Designing a minibinder against an archease domain

An exposed strand edge poses a particular chemical problem: its backbone needs hydrogen-bond partners, while the side chains around it mix oily surface with charge. The target here, an archease domain-containing protein from an Acidobacteriota bacterium, presents such an edge, flanked by helices and loops.

Target sequence: MYQFFDHTGEELFDSEAQALTDTLTDRTAVREVEQAAVSLQASSLEDLLVEWLNELVYRFEVHQWLTAGTALKIAGDTAGWRLDGTIAGERFDPARHPARVLVKSATYHGLSVTETPDGWRARIIFDI

Starting binder: MTYAEREARYDRLLRGSRLEIVVDPDRPGRVALHFPPDASPADLEEVQRLHVEIFAIRAAAAQ

Modelled complex:
Amino acid sequence: MYQFFDHTGEELFDSEAQALTDTLTDRTAVREVEQAAVSLQASSLEDLLVEWLNELVYRFEVHQWLTAGTALKIAGDTAGWRLDGTIAGERFDPARHPARVLVKSATYHGLSVTETPDGWRARIIFDI
Amino acid sequence: MTYAEREARYDRLLRGSRLEIVVDPDRPGRVALHFPPDASPADLEEVQRLHVEIFAIRAAAAQ
Repeated sequence: MYQFFDHTGEELFDSEAQALTDTLTDRTAVREVEQAAVSLQASSLEDLLVEWLNELVYRFEVHQWLTAGTALKIAGDTAGWRLDGTIAGERFDPARHPARVLVKSATYHGLSVTETPDGWRARIIFDI
Repeated sequence: MTYAEREARYDRLLRGSRLEIVVDPDRPGRVALHFPPDASPADLEEVQRLHVEIFAIRAAAAQ
């Protein structure tokens, strides 16, 4: 039996990405001028969220990529959880993007991902 | 100051700091920075200055 992560779950991952971008810079200054594919797998939803955010941190640190928008599909099956889709954004430009906080990694300390009647809640601690 | 010295100073000033992101249904994600209780305003100003310098060097190197 396959499990699907509904629309509210995909909004969780998008909201986390938006909050991460706003930590790195002013997210309203980030344009969706480039697109890139993303594909991730993990054994649990919590692991997938950590891997998702660490992927975005990695792309910023290595390629200076800033995420402005996402189009994701998240599904669970017998092999675990999968995330596939696209991220839209651009490379960091110091003339347009204020520097805010450097982020090293998302961690498992205090990590929580909870389904509520209104959707999903998550709390994540990052090393900086 | 060299790039490596900037990174070391930045890390030292932020030691013990944590970033928290919370997402709830029906509202945007919220971000909080948690600094150690002994962090001074001067240290936090230096962190901001070093952050700008580090990003500028990284952006130039990535071309």

The binder's first strand pairs with the target's backbone at Ala122, Ile124 and Phe126. Its first helix reaches target Leu102 and Lys104, and its second lies against target Phe60, Phe92 and the loop from Ala99 to Leu102.

All structures and outcomes here are computed, with no experimental confirmation. Each round makes substitutions in the working design, the best binder so far.

Round 1. The binder with Leu33Ile/Arg58His is predicted to bind far less avidly than the starting design, which stays in place. Leu33, on the second strand, packs against target Ile128, and Arg58, on the second helix, against target Glu61. The variant has no reliable modeled placement, so its contacts cannot tell us why.

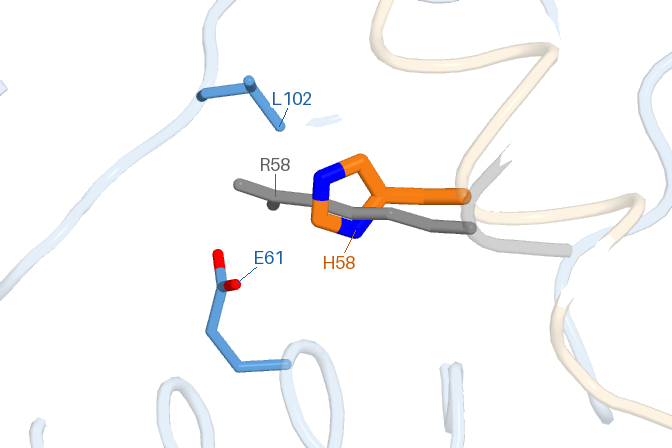
Arg58His near target Glu61 and Leu102, with the old side chain gray, the new one orange and target residues blue. Throughout, dashed lines are the polar contacts of just the one model drawn; some don't hold up in repeat predictions, and the text doesn't count them.

Round 2. When His51Arg is modeled, the complex is stabilized, and the substitution is kept. On the second helix, arginine retains histidine's hydrogen bond to the backbone of target Arg100 and its packing against Arg100 and Val101, but leaves Leu102. A longer, flexible donor may suit this loop, though no new contact explains the gain.

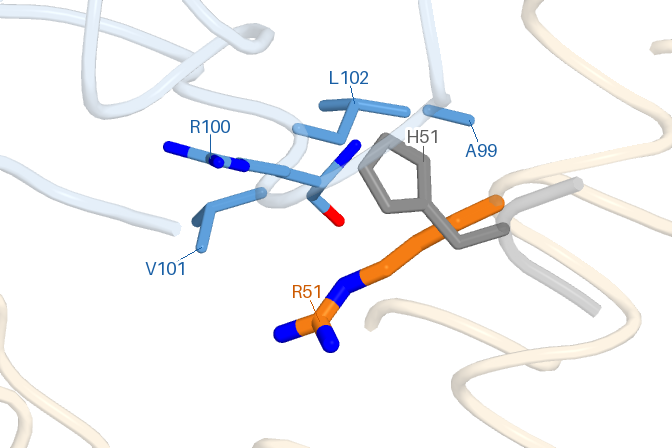
His51Arg beside target Ala99, Arg100, Val101 and Leu102.

Round 3. If Tyr10Trp/Val23Trp is introduced, the predicted verdict is severe impairment, with no dependable docked structure. In the retained working design, Tyr10 on the first helix hydrogen-bonds to target Leu102's backbone, while Val23 on the first strand nestles against target Leu12, Ser15 and Glu16. Tryptophan may be too bulky at either site.

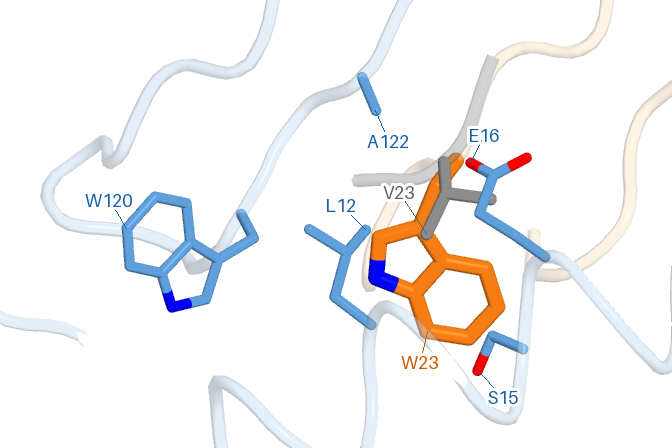
Val23Trp with target Leu12, Ser15, Glu16, Trp120 and Ala122.

Round 4. With Arg18Thr/Phe55Tyr, predicted binding is about as avid as before, and neither is adopted. Threonine, on the first strand, still rests on target Ile125. Tyrosine, on the second helix, keeps phenylalanine's hydrophobic partners and adds hydrogen bonds to the backbone of target Leu24 and Val101. Those bonds may only repay the cost of taking a hydroxyl out of water.

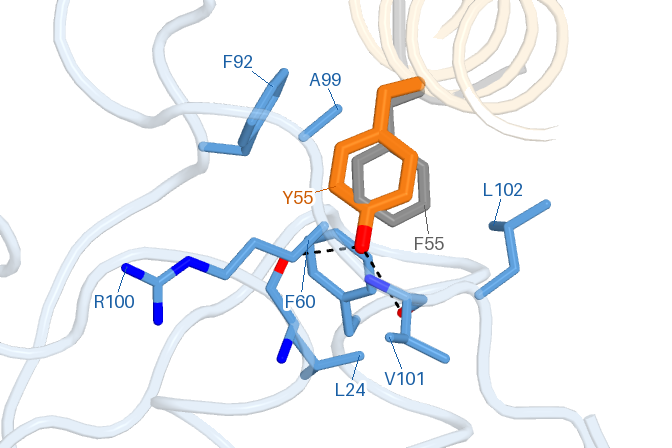
Phe55Tyr among target Leu24, Phe60, Phe92, Ala99, Val101 and Leu102.

Round 5. Modeling Leu33Val/Arg58Ala greatly destabilizes the complex, so the pair is dropped. Valine only grazes target Ile128, and alanine gives up arginine's packing against target Glu61 and Gln64. Both side chains shrink, but their separate costs are unknown.

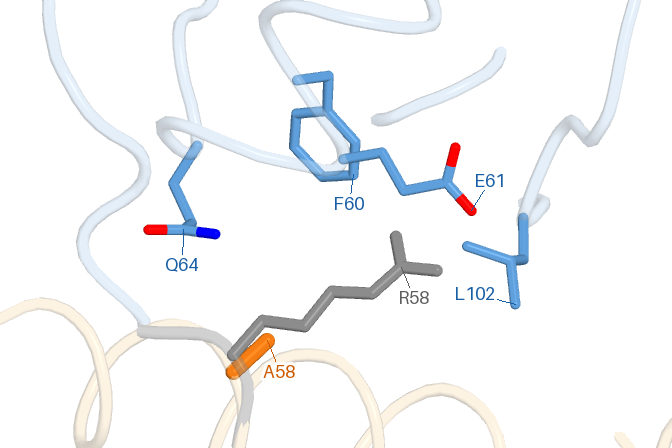
Arg58Ala near target Phe60, Glu61, Gln64 and Leu102.

Round 6. For Asp24Glu/Phe55Met, the predicted verdict is improvement, and both join the working design. Glutamate, in the loop after the first strand, preserves the salt bridge to target Arg121. Methionine touches the same target residues as phenylalanine: Phe60, Phe92, Ala99 and Leu102. Extra reach or flexibility might ease the fit, but the contacts don't settle it.

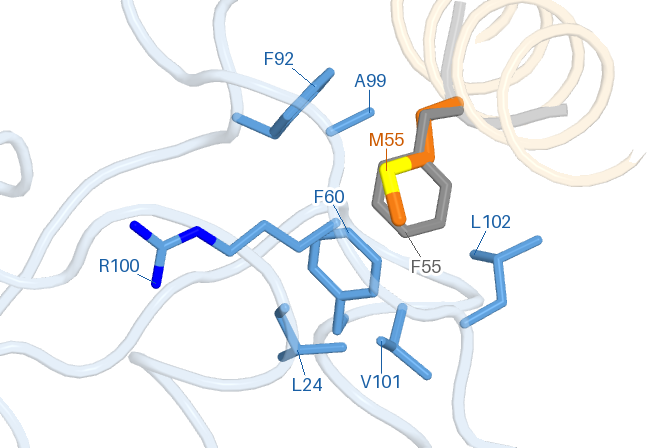
Phe55Met among target Phe60, Phe92, Ala99 and Leu102.

Round 7. The binder with Tyr10Arg/Arg51Tyr/Met55Arg is expected to bind less avidly and is set aside. Arg10 brings positive charge close to target Lys104, and Tyr51 loses the hydrogen bond to target Arg100. Arg55 forms a salt bridge with target Glu61 but leaves Leu102, and its charge may sit poorly in this oily pocket.

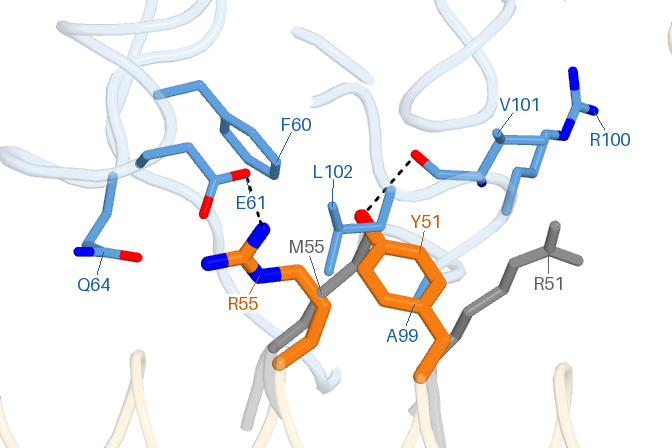
Met55Arg and Arg51Tyr with target Phe60, Glu61 and Ala99 through Leu102.

Round 8. When Tyr10Phe/Leu19Ile/Met55Leu is modeled, the complex is badly destabilized, and all three are discarded. Leu19, on the paired strand, ordinarily fits against target Thr23, Phe126 and Ile128. Altered branching at 19 or 55 could spoil the packing, but the variant's position is too uncertain to say.

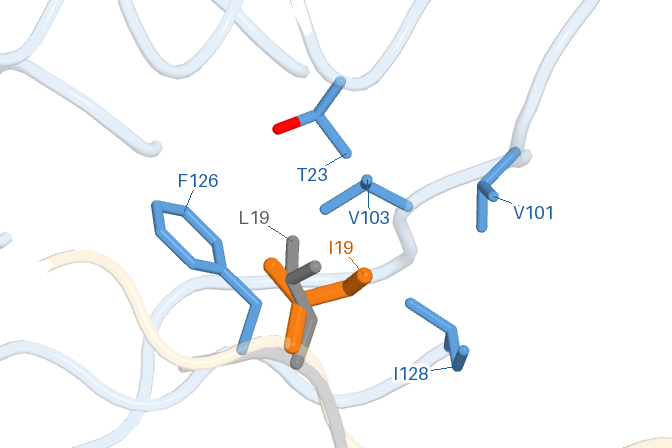
Leu19Ile with target Thr23, Val101, Phe126 and Ile128.

Round 9. If Glu20Met is introduced, predicted binding suffers, so glutamate stays. Methionine still lies across target Arg123 and Ile125 but cannot form the salt bridge to Arg123. Because this strand position changes alone, the result suggests that the charge pair contributes in this design.

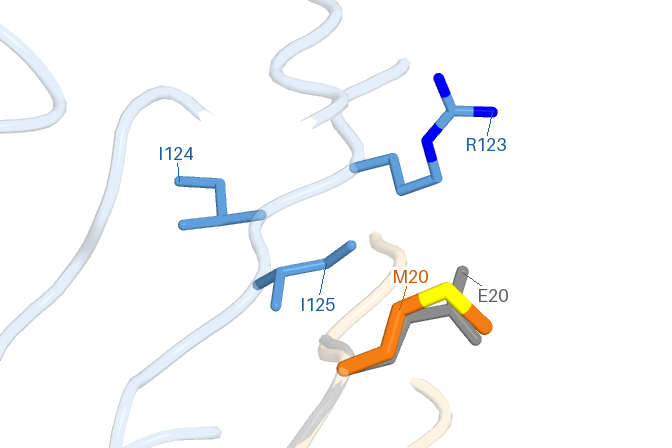
Glu20Met opposite target Arg123, Ile124 and Ile125.

Round 10. With Tyr10Leu/Ala32Thr/Leu33Pro, the binder is predicted to bind far more avidly and becomes the working design. Leu10 loses tyrosine's hydrogen bond and only brushes target Leu102, while neither Thr32 nor Pro33 steadily touches the target. Elsewhere, binder Arg18 pairs with target Asp127, and binder Gln48 replaces Arg51 in bonding to target Arg100's backbone. The binder may settle differently, though no single substitution can be credited.

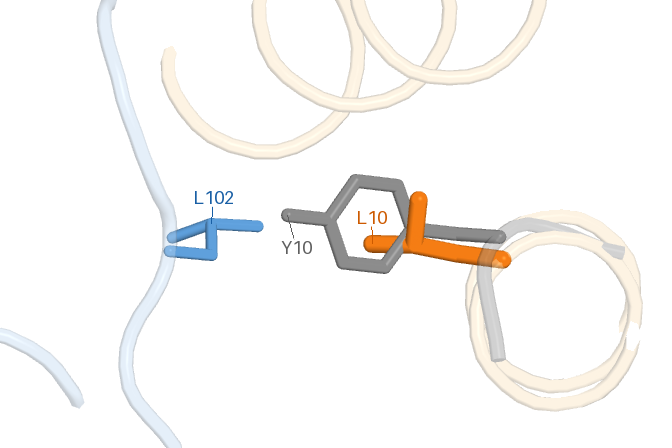
Tyr10Leu beside target Leu102.

Round 11. Modeling Val31Thr/Ala56Thr/Ala59Asn destabilizes the complex, and the working design stands. Thr31, on the second strand, loses valine's faint contact with target Ala19. On the second helix, Thr56 drifts from target Pro94, while Asn59 still packs there. Binder Gln48 and Val52 lose their hold on target Arg100 and Ala99, so the added polar groups may unseat this helix.

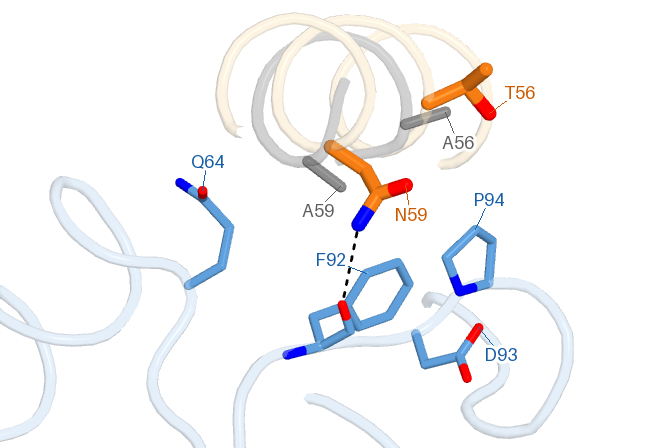
Ala59Asn and Ala56Thr near target Gln64, Phe92, Asp93 and Pro94.

Round 12. For Arg18Phe/Phe35Tyr, the predicted verdict is improvement, and both carry forward. Phe18 gives up the salt bridge to target Asp127 but remains on Ile125, a reasonable partner for an aromatic ring. Loop residue 35 skims target Ile128 before and after. Binder Val31 now packs against target Ala19 and Thr23, which may help.

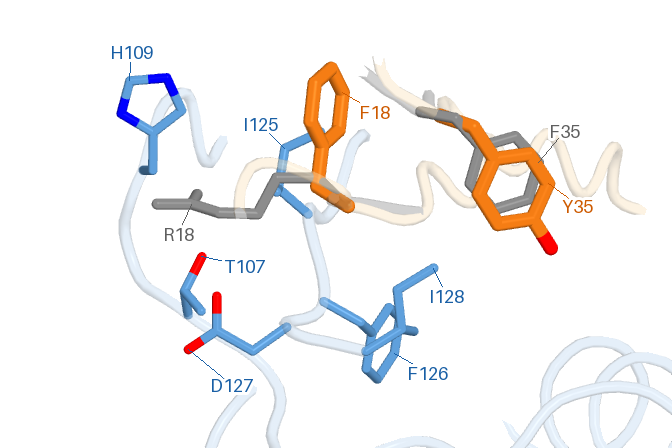
Arg18Phe and Phe35Tyr with target Ile125, Phe126, Asp127 and Ile128.

Round 13. The binder with Phe18Ala/Glu20Gln is expected to bind about as avidly as the working design, which is retained. Ala18 hardly reaches target Ile125, and Gln20 touches target Arg123 without a salt bridge. Binder Leu19 gains contact with target Val101, perhaps compensating. Neither the ring nor the charge appears indispensable.

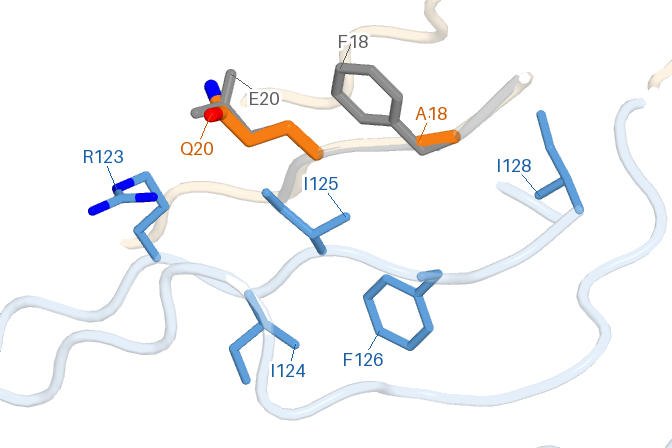
Glu20Gln and Phe18Ala along target Arg123 through Phe126 and Ile128.

Round 14. When Leu19Gln/Arg58Gln is modeled, the complex is destabilized, so neither is kept. Gln19 preserves the backbone pairing and hydrogen-bonds to target Thr23, but stops packing against Phe126. Position 58 is peripheral before and after, making the lost hydrophobic contact the likelier cause.

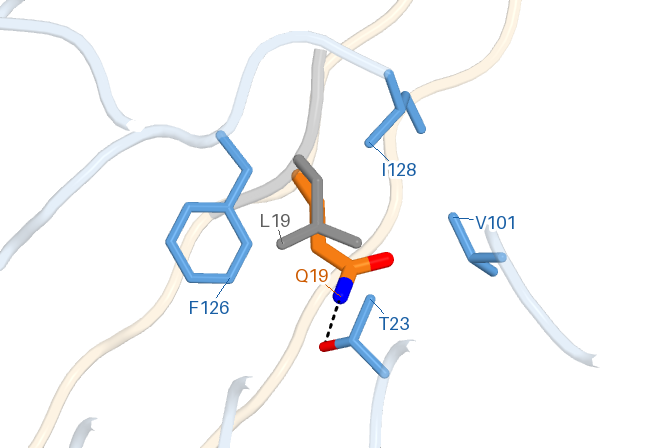
Leu19Gln with target Thr23, Val101, Phe126 and Ile128.

Round 15. If Glu20Tyr/Glu24Arg/Ala62Leu is introduced, predicted binding falls sharply, and the set is rejected. Both salt bridges to target Arg121 and Arg123 vanish, and Arg24 puts a like charge beside Arg121. Leu62, at the second helix's end, adds packing against target His63 and Gln64, apparently too little to compensate.

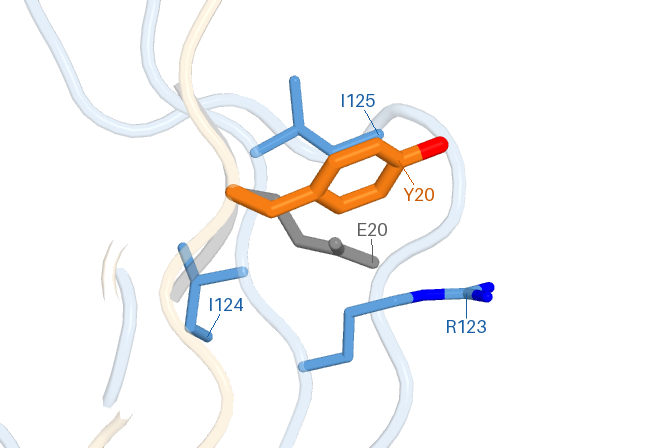
Glu20Tyr opposite target Arg123, Ile124 and Ile125.

Round 16. With Phe18Leu/Val31Tyr/Ala59Gly, the binder is predicted to bind less avidly, and the working design is unchanged. Leu18 still covers target Ile125, but the bulkier Tyr31 trades target Ala19 for Asp22. Gly59 loses the packing against target Pro94 and may also loosen its helix.

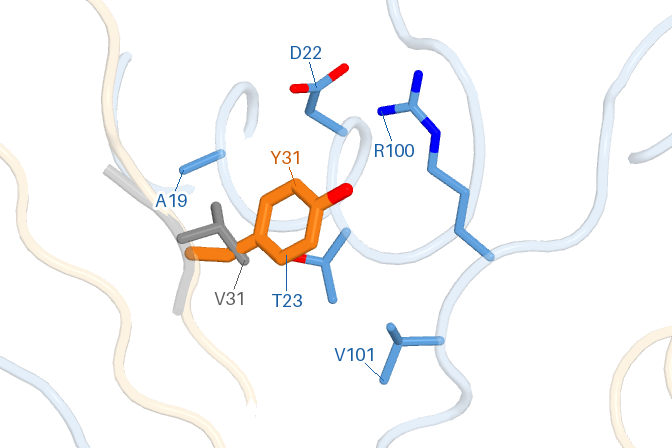
Val31Tyr with target Ala19, Asp22 and Thr23.

The best design overall comes from round 12 and carries Tyr10Leu/Arg18Phe/Asp24Glu/Ala32Thr/Leu33Pro/Phe35Tyr/His51Arg/Phe55Met. Its interface is modeled with confidence, and its predicted binding far exceeds that of the start.

Final binder: MTYAEREARLDRLLRGSFLEIVVEPDRPGRVTPHYPPDASPADLEEVQRLRVEIMAIRAAAAQ

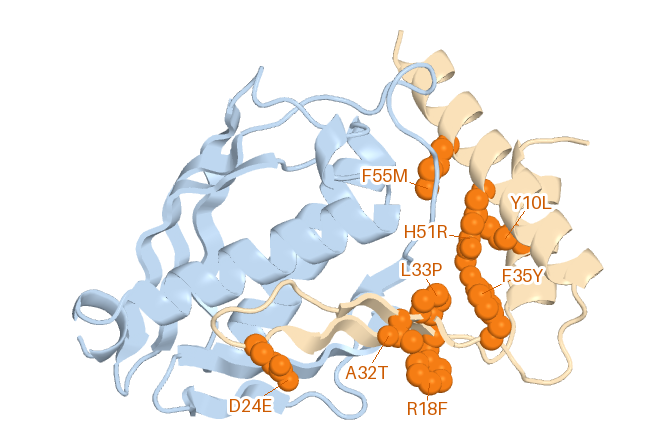
The final complex, with the target pale blue, the binder pale orange and side chains that differ from the start as orange spheres.

What does this target want? The predictions favor a paired strand with hydrophobic side chains at binder positions 19, 21 and 23, namely leucine, isoleucine and valine, facing target Phe126, Ala19 and Leu12. They favor glutamates at 20 and 24 opposite target Arg123 and Arg121, although glutamine at 20 is tolerated in one combination. Binder Asp11 pairs with target Lys104, while position 18 is fairly permissive.

On the binder's second helix, the predictions favor methionine at 55 in the pocket formed by target Phe60, Phe92, Ala99 and Leu102, with Gln48 and Arg51 along the neighboring loop and alanine at 59 against target Pro94. Leu10, Thr32 and Pro33 are favored as a set, despite little direct contact.

The things to avoid, inferred mostly from combined substitutions, are positive charge facing target Lys104 or Arg121, charge in the hydrophobic pocket, a polar side chain at binder position 19, and large rings at 23 or 31.